Fitting an antibody to a charged helical surface

How does an antibody grip a surface where acids and bases sit among small, greasy side chains? Polar groups are already comfortable in water, so a binder that covers them must supply partners in return. That is the problem on this largely helical face of a DUF7344 domain-containing protein from Halobacteria. All structures and changes in binding here come from computation, not measurement.

Target: MTTETSNAESRTGTDSLPANTIFELLLDDQRRDALQYLSGKVGAVALEDLVAQVALRDGEASGTRVDAITAGFRHNHLPKLIDAAVVRYDTDAGTVERRPEAAALDPFLQLARRYEP

Starting antibody Fv: VH: EVQLQESGPSLVKPSQTLSLTCSVTGDSVTRGYWSWIRKFPGNKLEYMGYILSSGNTFYHPSLKSRISITRDTSKNQYYLQLNSVTTEDTATYYCASSGGIVWGAGTTVTVSS VL: DIVLTQSPATLSVTPGDSVSLSCRASQSIQEYLHWYQQKSHESPRLLIKYASERVSGIPSRFSGSGSGTDFTLSINSVETEDFGMYFCQQQASTPYTFGGGTKLEIK

Structure prediction before any mutation:
């Protein structure tokens, strides 16, 4: 008797994420903004374009503030998204692409819009 | 406070290159991103492109073969170069910060022989 | 390219009236729509970003709403300094595009 085989028959790919992973990814406004932006894209986008939109959403005209947001995204947010396998990053092309697994985030992103200040 | 000011010729002949300068004060062109936008007669606006802090650029696909956006960090300026102009390039040209948060006053360029 | 259709082309109003300007996108742009004001002899000024987020310093009589394809800029109790052109702009997909504008004029 094997007790460990009950999951195999209906799963292809990973269209679900652990709940704690979902909540961790969505705690941060800039990660939500990035995921929202990517959800409307077909294919890969330049990382610099993604970051520019996150910074524009913040609404700050100051280049110093924009660069601080960009650095936080590059050093913290992008690695978290890659580690959770919700995006892929091509280092040669400098592009980010949403992975199919990120679809699990979409209902939560949609709901979070209602509670944005 | 960020301020932008366009400068360059008001008249350019067909087939020549249009060159415009945006002078930036209150911020550094090495940070954020900086855009060129134009307004045609009849109130049609076109987002021409931008240059990022990395120096990388994005251009409107219809302009990609003839547009160049560059910068000079020592002068705190960035530039538009549009090659092979025609009368259809007659417009008011604006530089703008961060995708349109702050705009320059605009400069009108007429392409005519 | 994503086409933005603004209507009406012209609104003639008396100061104190409340008005709504429409912007319709040819495909979903989610909330990635911005509203600009351009008065005579001035450069455009950003009023509303991301459909509903009023920019700091913009009077509270301006508000935006909508998501997806249908967007509205509302001006509650129009003041004399509000007359001019209003443009919507999308930044959901390159190339970024503008609507044809709505002229708000006194009458």
């Amino acid at each position: 008797m094997t007790t460990e085989t009950s999951n195999a028959e209906s799963r292809t790919g990973t269209d679900s994420l652990p709940a704690n992973t979902i909540f961790e990814l969505l705690l941060d406004d800039q990660r939500r903004d990035a995921l929202q932006y990517l959800s409307g894209k077909v294919g890969a986008v330049a990382l610099e374009d993604l970051v520019a939109q996150v910074a524009l959403r913040d609404g700050e005209a100051s280049g110093t503030r924009v660069d601080a947001i960009t650095a936080g995204f590059r050093h913290n947010h992008l690695p978290k998204l890659i580690d959770a396998a919700v995006v892929r990053y091509d280092t040669d092309a400098g592009t980010v692409e949403r992975r199919p697994e990120a679809a699990a985030l979409d209902p939560f992103l949609q709901l979070a819009r209602r509670y944005e200040p | 406070e960020v301020q932008l000011q366009e400068s360059g010729p008001s008249l350019v002949k067909p087939s020549q290159t249009l060159s415009l300068t945006c002078s930036v004060t209150g911020d550094s062109v090495t940070r954020g991103y900086w855009s060129w936008i134009r307004k045609f007669p009849g109130n049609k606006l076109e987002y021409m492109g931008y240059i990022l802090s990395s120096g990388n650029t994005f251009y409107h696909p219809s302009l990609k073969s003839r547009i160049s956006i560059t910068r000079d960090t020592s002068k705190n300026q960035y530039y538009l170069q549009l090659n092979s102009v025609t009368t259809e390039d007659t417009a008011t040209y604006y530089c703008a910060s961060s995708g349109g948060i702050v705009w320059g006053a605009g400069t009108t360029v007429t392409v005519s022989s | 390219d994503i086409v933005l259709t603004q209507s009406p082309a012209t609104l003639s109003v008396t100061p104190g009236d409340s008005v709504s300007l429409s912007c319709r996108a040819s495909q979903s742009i989610q909330e990635y729509l911005h509203w600009y004001q351009q008065k005579s002899h001035e450069s455009p000024r950003l009023l509303i970003k991301y459909a509903s987020e009023r920019v700091s310093g913009i009077p509270s009589r301006f508000s935006g709403s909508g998501s997806g394809t249908d967007f509205t800029l509302s001006i509650n109790s129009v003041e004399t300094e509000d007359f001019g052109m209003y443009f919507c702009q999308q930044q959901a997909s390159t190339p970024y595009t503008f609507g044809g504008g709505t002229k708000l004029e006194i009458k």

H: and L: mark the binder's heavy and light chains, each numbered sequentially, and residues without a prefix belong to the target. Initially, the heavy chain meets the acids E48 and D49 and the stretch around G63, while the light chain faces Y37, Q53 and R57. Each variant is built on the running best and compared with it.

L:E31T/L:Y32F is expected to lower affinity for the target. In the starting design, these CDR-L1 residues make salt bridges to R57 and R113 (L:E31) and a hydrogen bond to the backbone of Y37 (L:Y32). Threonine lacks the charge and phenylalanine the hydroxyl. Either loss could matter, but the variant has no reliable structure to inspect.

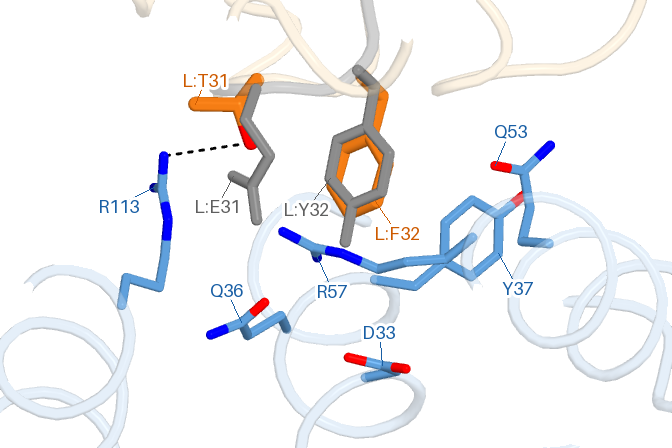
L:E31T/L:Y32F near Y37, R57 and R113, with old side chains gray, new ones orange and target residues blue. These views use one predicted model apiece and draw its polar contacts as dashes; the description keeps to bonds found in a majority of the models.

Predicted binding under H:N56Y/H:F58K is greatly improved. In CDR-H2, H:N56 hydrogen-bonded to E48, while H:F58 had no lasting contact. The new tyrosine lies across A46, E48 and D49 and hydrogen-bonds to D49, and the lysine adds a salt bridge to that same acid. Broader coverage and a complementary charge plausibly outweigh the lost bonds from H:N56 and H:S54 to E48. This becomes the running best.

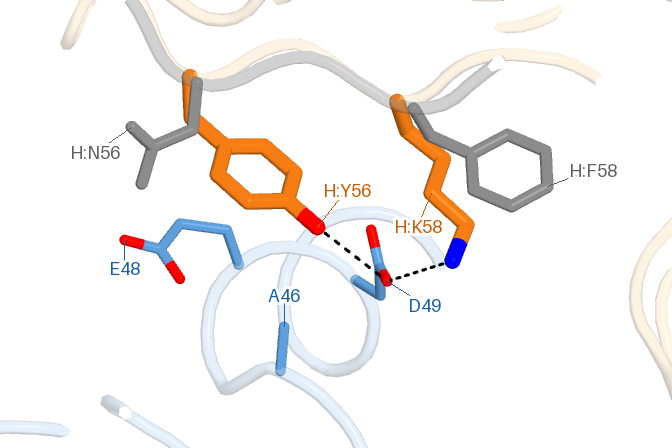
H:N56Y/H:F58K beside A46, E48 and D49.

If L:Y50P/L:A51V is made, binding is predicted to be much poorer. L:Y50 in CDR-L2 hydrogen-bonds to Q53 and rests against L56 and R57, whereas L:A51 has no steady partner. Proline removes the aromatic ring and hydroxyl and may distort the loop, though the variant cannot be placed with confidence.

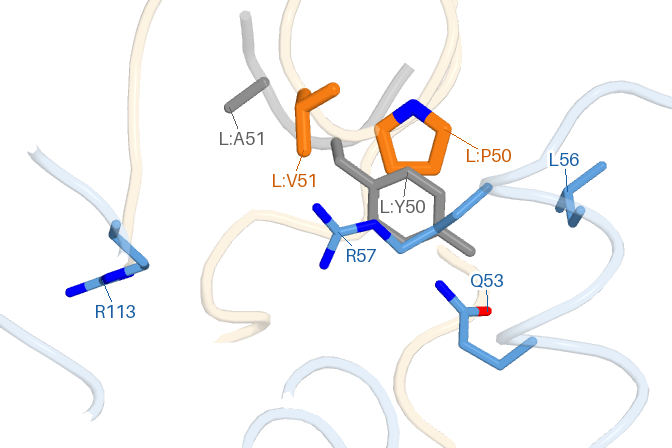
L:Y50P/L:A51V near Q53, L56 and R57.

With H:R31Y/H:Y50W, the binder is expected to bind about as well as before. Tyrosine in CDR-H1 gives up the arginine's hydrogen bond to T64 but covers G63, T64 and D67. Tryptophan in CDR-H2 loses the bond to D49 and only grazes the acids. New CDR-L3 bonds to Y37 and K41 may compensate. The running best stays.

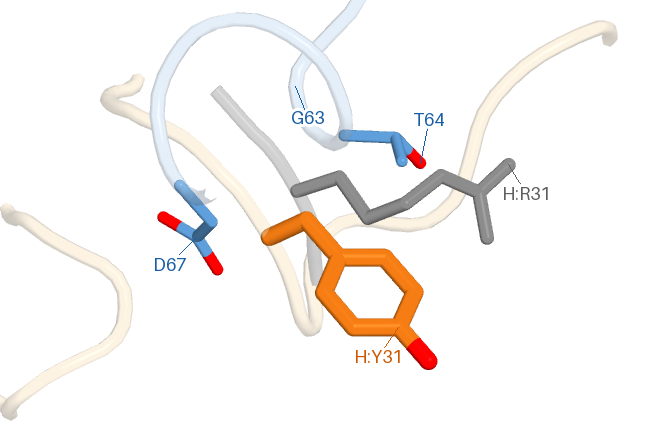
H:R31Y beside G63, T64 and D67.

As for H:D27Y/L:Q30T, the binder ends up binding far worse in the prediction, with no dependable pose. H:D27 only brushes the A61 to G63 stretch, but L:Q30 hydrogen-bonds to S39 and the backbone of Q36 and G40. Threonine may be too short to reach these, or tyrosine too bulky for its spot.

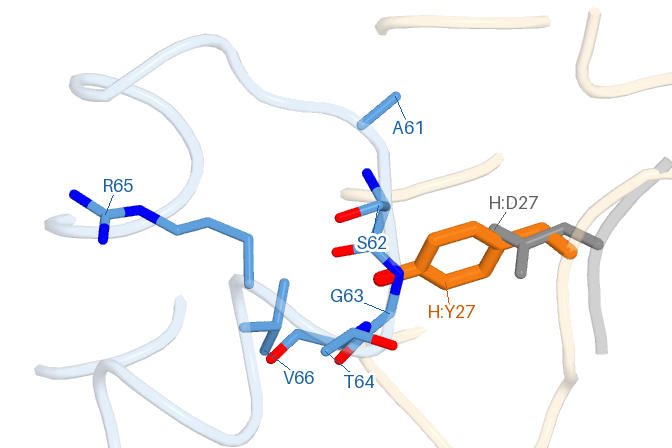
H:D27Y near A61, S62 and G63, with the variant laid onto the earlier design's pose.

H:Y56N/L:E31N is expected to lower affinity sharply. It removes both the ring covering the E48 and D49 patch and the charge facing R57 and R113. No trustworthy pose emerges, but weakening both chains' hold at once is a reasonable explanation.

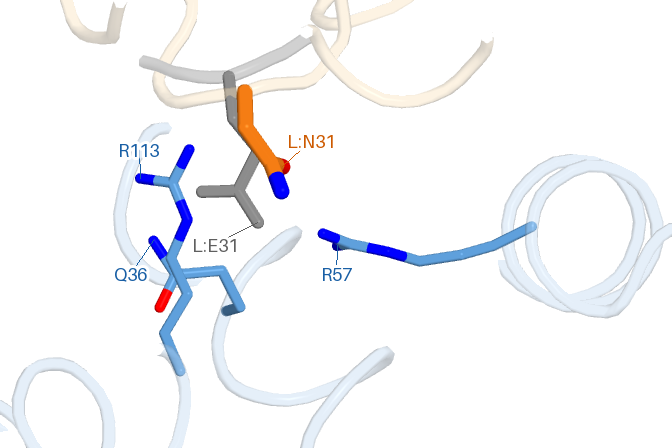
L:E31N near Q36, R57 and R113, with the variant laid onto the earlier design's pose.

Modelled binding under L:E31D/L:Q91N is improved. Each side chain becomes a carbon shorter while keeping its chemistry. L:D31 retains the salt bridges to R57 and R113 and gains a hydrogen bond to Q36, and L:N91 in CDR-L3 bonds to Q53 through its backbone. Shorter side chains may cost less to hold still, although some contacts elsewhere disappear. Both changes are carried forward.

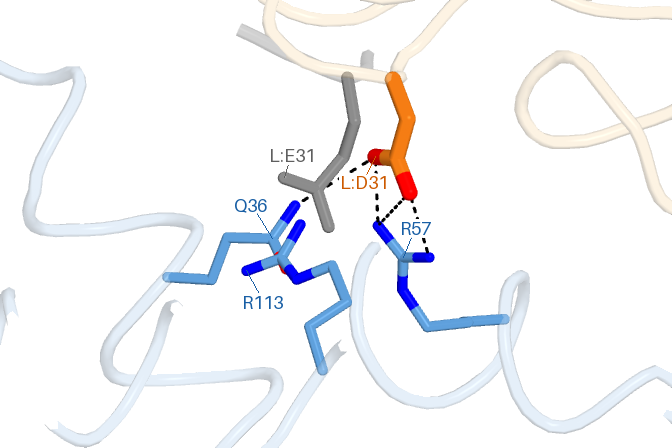
L:E31D beside Q36, R57 and R113.

If H:L52H/H:G99L is made, binding is predicted to be better. Histidine in CDR-H2 keeps the leucine's contact with E48 and also hydrogen-bonds to T70. In CDR-H3, where glycine merely skimmed L56, leucine settles against A52. Nearby, H:Y33 gains contact with V51 and the backbone of E48. A polar ring by polar residues and a hydrocarbon by alanine both seem apt, and this is the new running best.

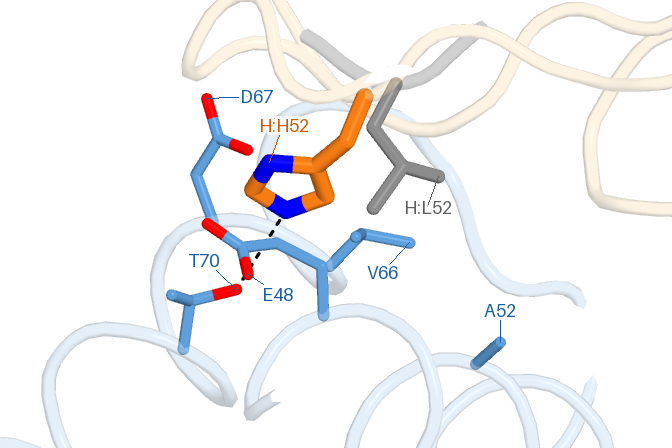
H:L52H among E48, V66, D67 and T70.

With H:Y56N/H:K58A, the binder is expected to bind far less avidly. Asparagine still hydrogen-bonds to E48, but alanine has no steady contact, and neither engages D49. H:H52 also loses its bond to T70. The tyrosine and lysine together appear to anchor this loop.

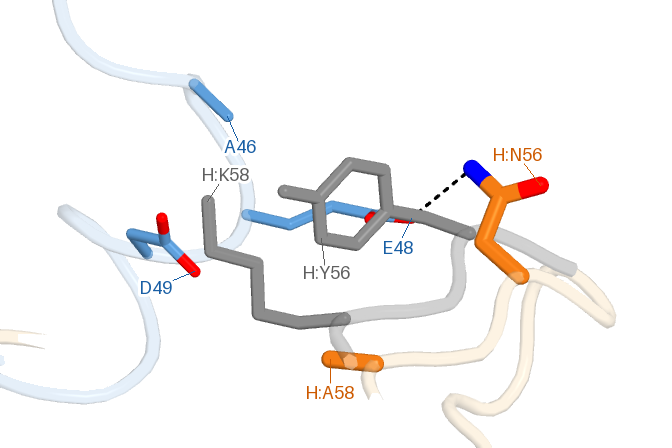
H:Y56N/H:K58A beside A46, E48 and D49.

As for H:S54H/H:Y56F, predicted binding ends up much worse. Histidine loses the bond that H:S54 makes to E48 in the running best. Phenylalanine still lies against A46 and E48 but no longer engages D49. A ring alone may not suffice beside these acids, though the two lost hydroxyls cannot be weighed separately.

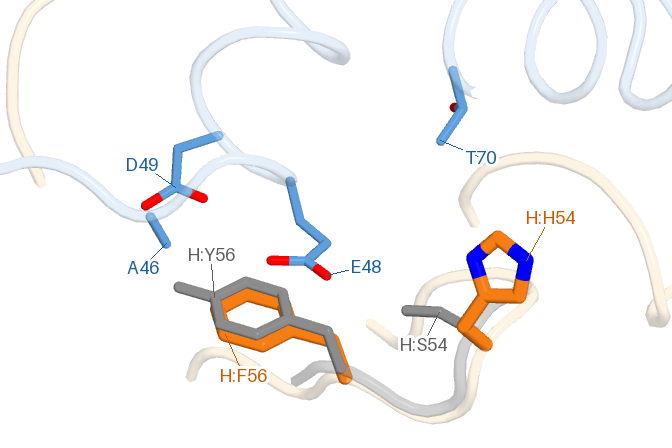
H:S54H/H:Y56F near A46, E48, D49 and T70.

H:Y33K/H:S98D is expected to cut affinity substantially, and its pose is uncertain. H:Y33 in CDR-H1 nestles against V51, A52 and V66 while hydrogen-bonding to the target's backbone, and H:S98 in CDR-H3 bonds to the backbone of A61. The changes probably put charges where neutral groups fit better.

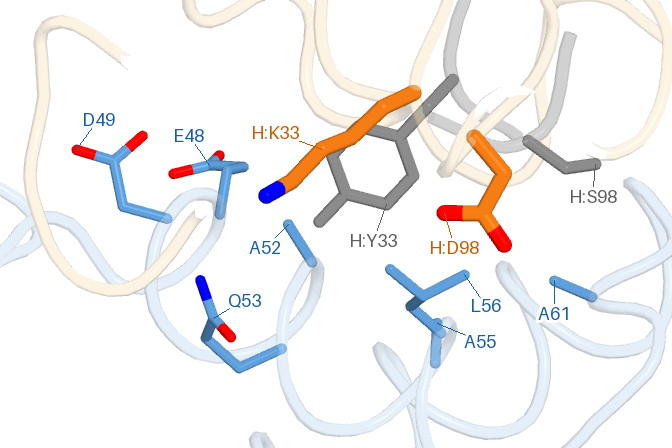
H:Y33K/H:S98D near E48, A52 and A61, with the variant laid onto the earlier design's pose.

Computed binding under H:D27I/L:D31P is severely impaired. Isoleucine touches S62 but cannot keep the aspartate's hydrogen bond to the backbone of G63. Proline gives up the bond to Q36 and the salt bridge to R57, leaving only a glancing contact with the arginines. Nonpolar contact seems a poor substitute for these acids.

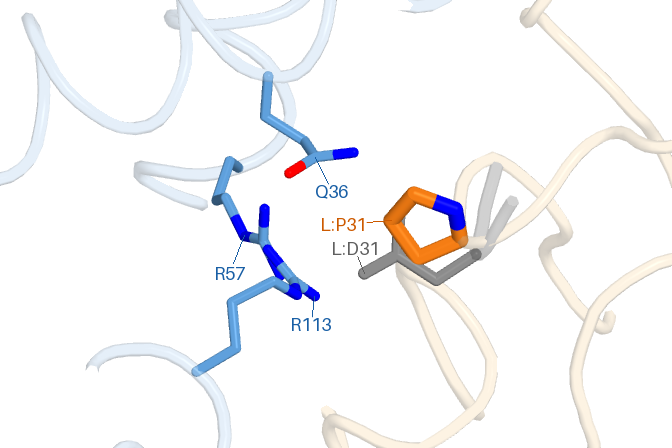
L:D31P near Q36, R57 and R113.

If H:S54A/L:A92F is made, binding is expected to be poorer. Phenylalanine in CDR-L3 keeps the backbone bond to K41, adds one to Y37 and spreads over Y37, G40 and K41. But alanine cannot hydrogen-bond to E48, and H:Y33 slips from V51 and the E48 backbone. The heavy chain's losses may outweigh the added surface.

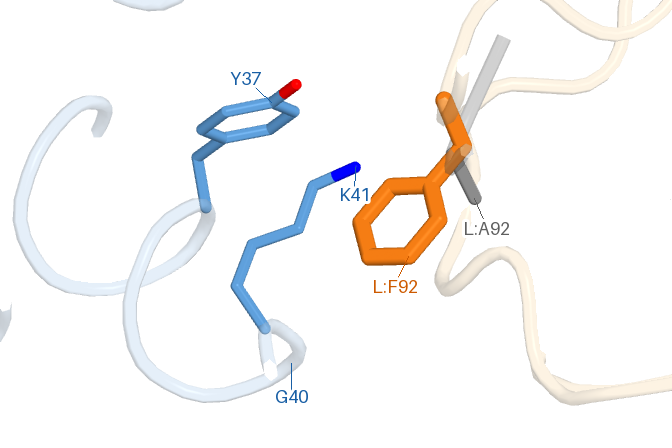
L:A92F beside Y37, G40 and K41.

With H:G32H/L:N91R, the binder is predicted to bind less avidly. H:G32 bonded to D67 through its backbone, and L:N91 to Q53. In the variant the antibody sits differently, with histidine lacking a steady partner and L:R91 bonding to R57 and the backbone of P117. The larger side chains perhaps do not fit the earlier arrangement.

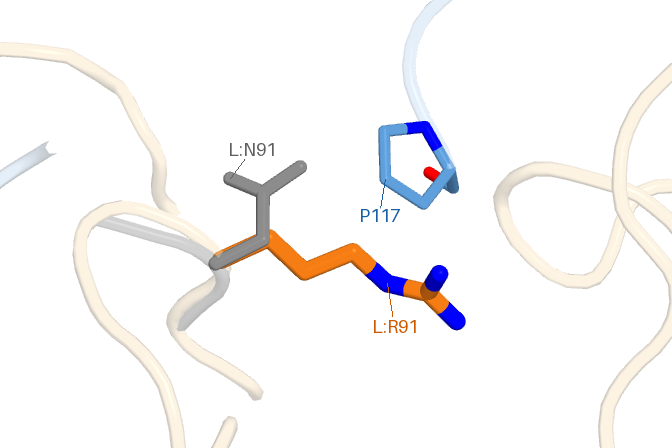
L:N91R near P117, with the old binder laid onto the new pose.

As for H:H52N/L:D31N, the binder ends up binding worse in the model. H:N52 hydrogen-bonds to E48 but loses T70. L:N31 is nearly the shape of aspartate, yet it drops the salt bridge to R57 and scarcely reaches Q36. That suggests charge matters here, although the histidine's loss may contribute.

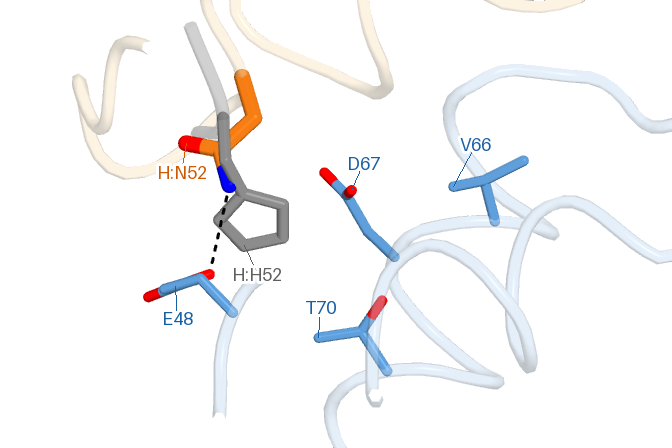
H:H52N near E48, V66, D67 and T70.

H:Y33H/L:Y50P is expected to lower affinity greatly. Histidine keeps contact with V51, A52 and the E48 backbone but loses V66 and the bond to A52. Proline touches R57 but abandons Q53 and L56. Both replacements seem too small to do a tyrosine's work.

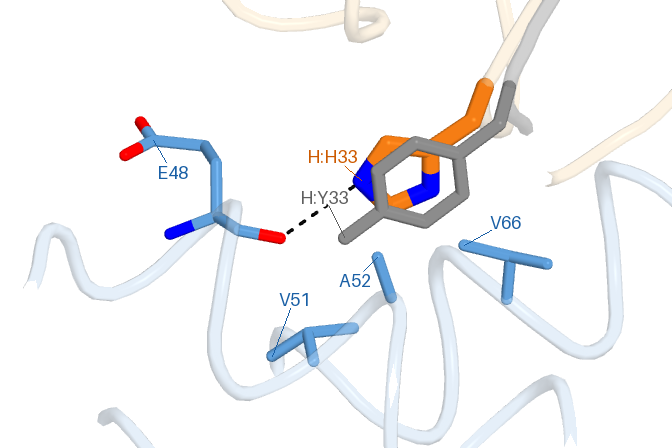
H:Y33H among E48, V51, A52 and V66.

The best design overall carries H:L52H/H:N56Y/H:F58K/H:G99L and L:E31D/L:Q91N. It is predicted to bind far better than the start, with a confidently modelled interface.

Final design: VH: EVQLQESGPSLVKPSQTLSLTCSVTGDSVTRGYWSWIRKFPGNKLEYMGYIHSSGYTKYHPSLKSRISITRDTSKNQYYLQLNSVTTEDTATYYCASSLGIVWGAGTTVTVSS VL: DIVLTQSPATLSVTPGDSVSLSCRASQSIQDYLHWYQQKSHESPRLLIKYASERVSGIPSRFSGSGSGTDFTLSINSVETEDFGMYFCQQNASTPYTFGGGTKLEIK

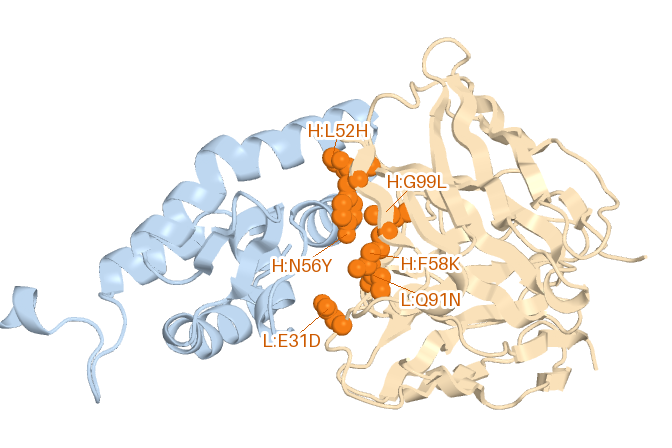
The final complex, with the target pale blue, the binder pale orange and side chains that differ from the start as orange spheres.

What does this target want? Because changes came in pairs, individual roles remain inferences. At E48 and D49, the predictions favor tyrosine at H:56 with lysine at H:58, supported by serine at H:54 and a histidine at H:52 that reaches T70. Around V51, A52 and V66, they favor tyrosine at H:33 and leucine at H:99. On the light chain, they favor an acid at L:31 facing R57, tyrosines at L:32 and L:50 around Q53, and a small amide at L:91.

The predictions argue against removing the charge at L:31, stripping hydroxyls beside the target's acids, or putting proline at L:31 or L:50. They also discourage charges at H:33 and H:98 and bulk at H:32 and L:91. The designs they favor cover this surface while giving its polar groups suitable partners.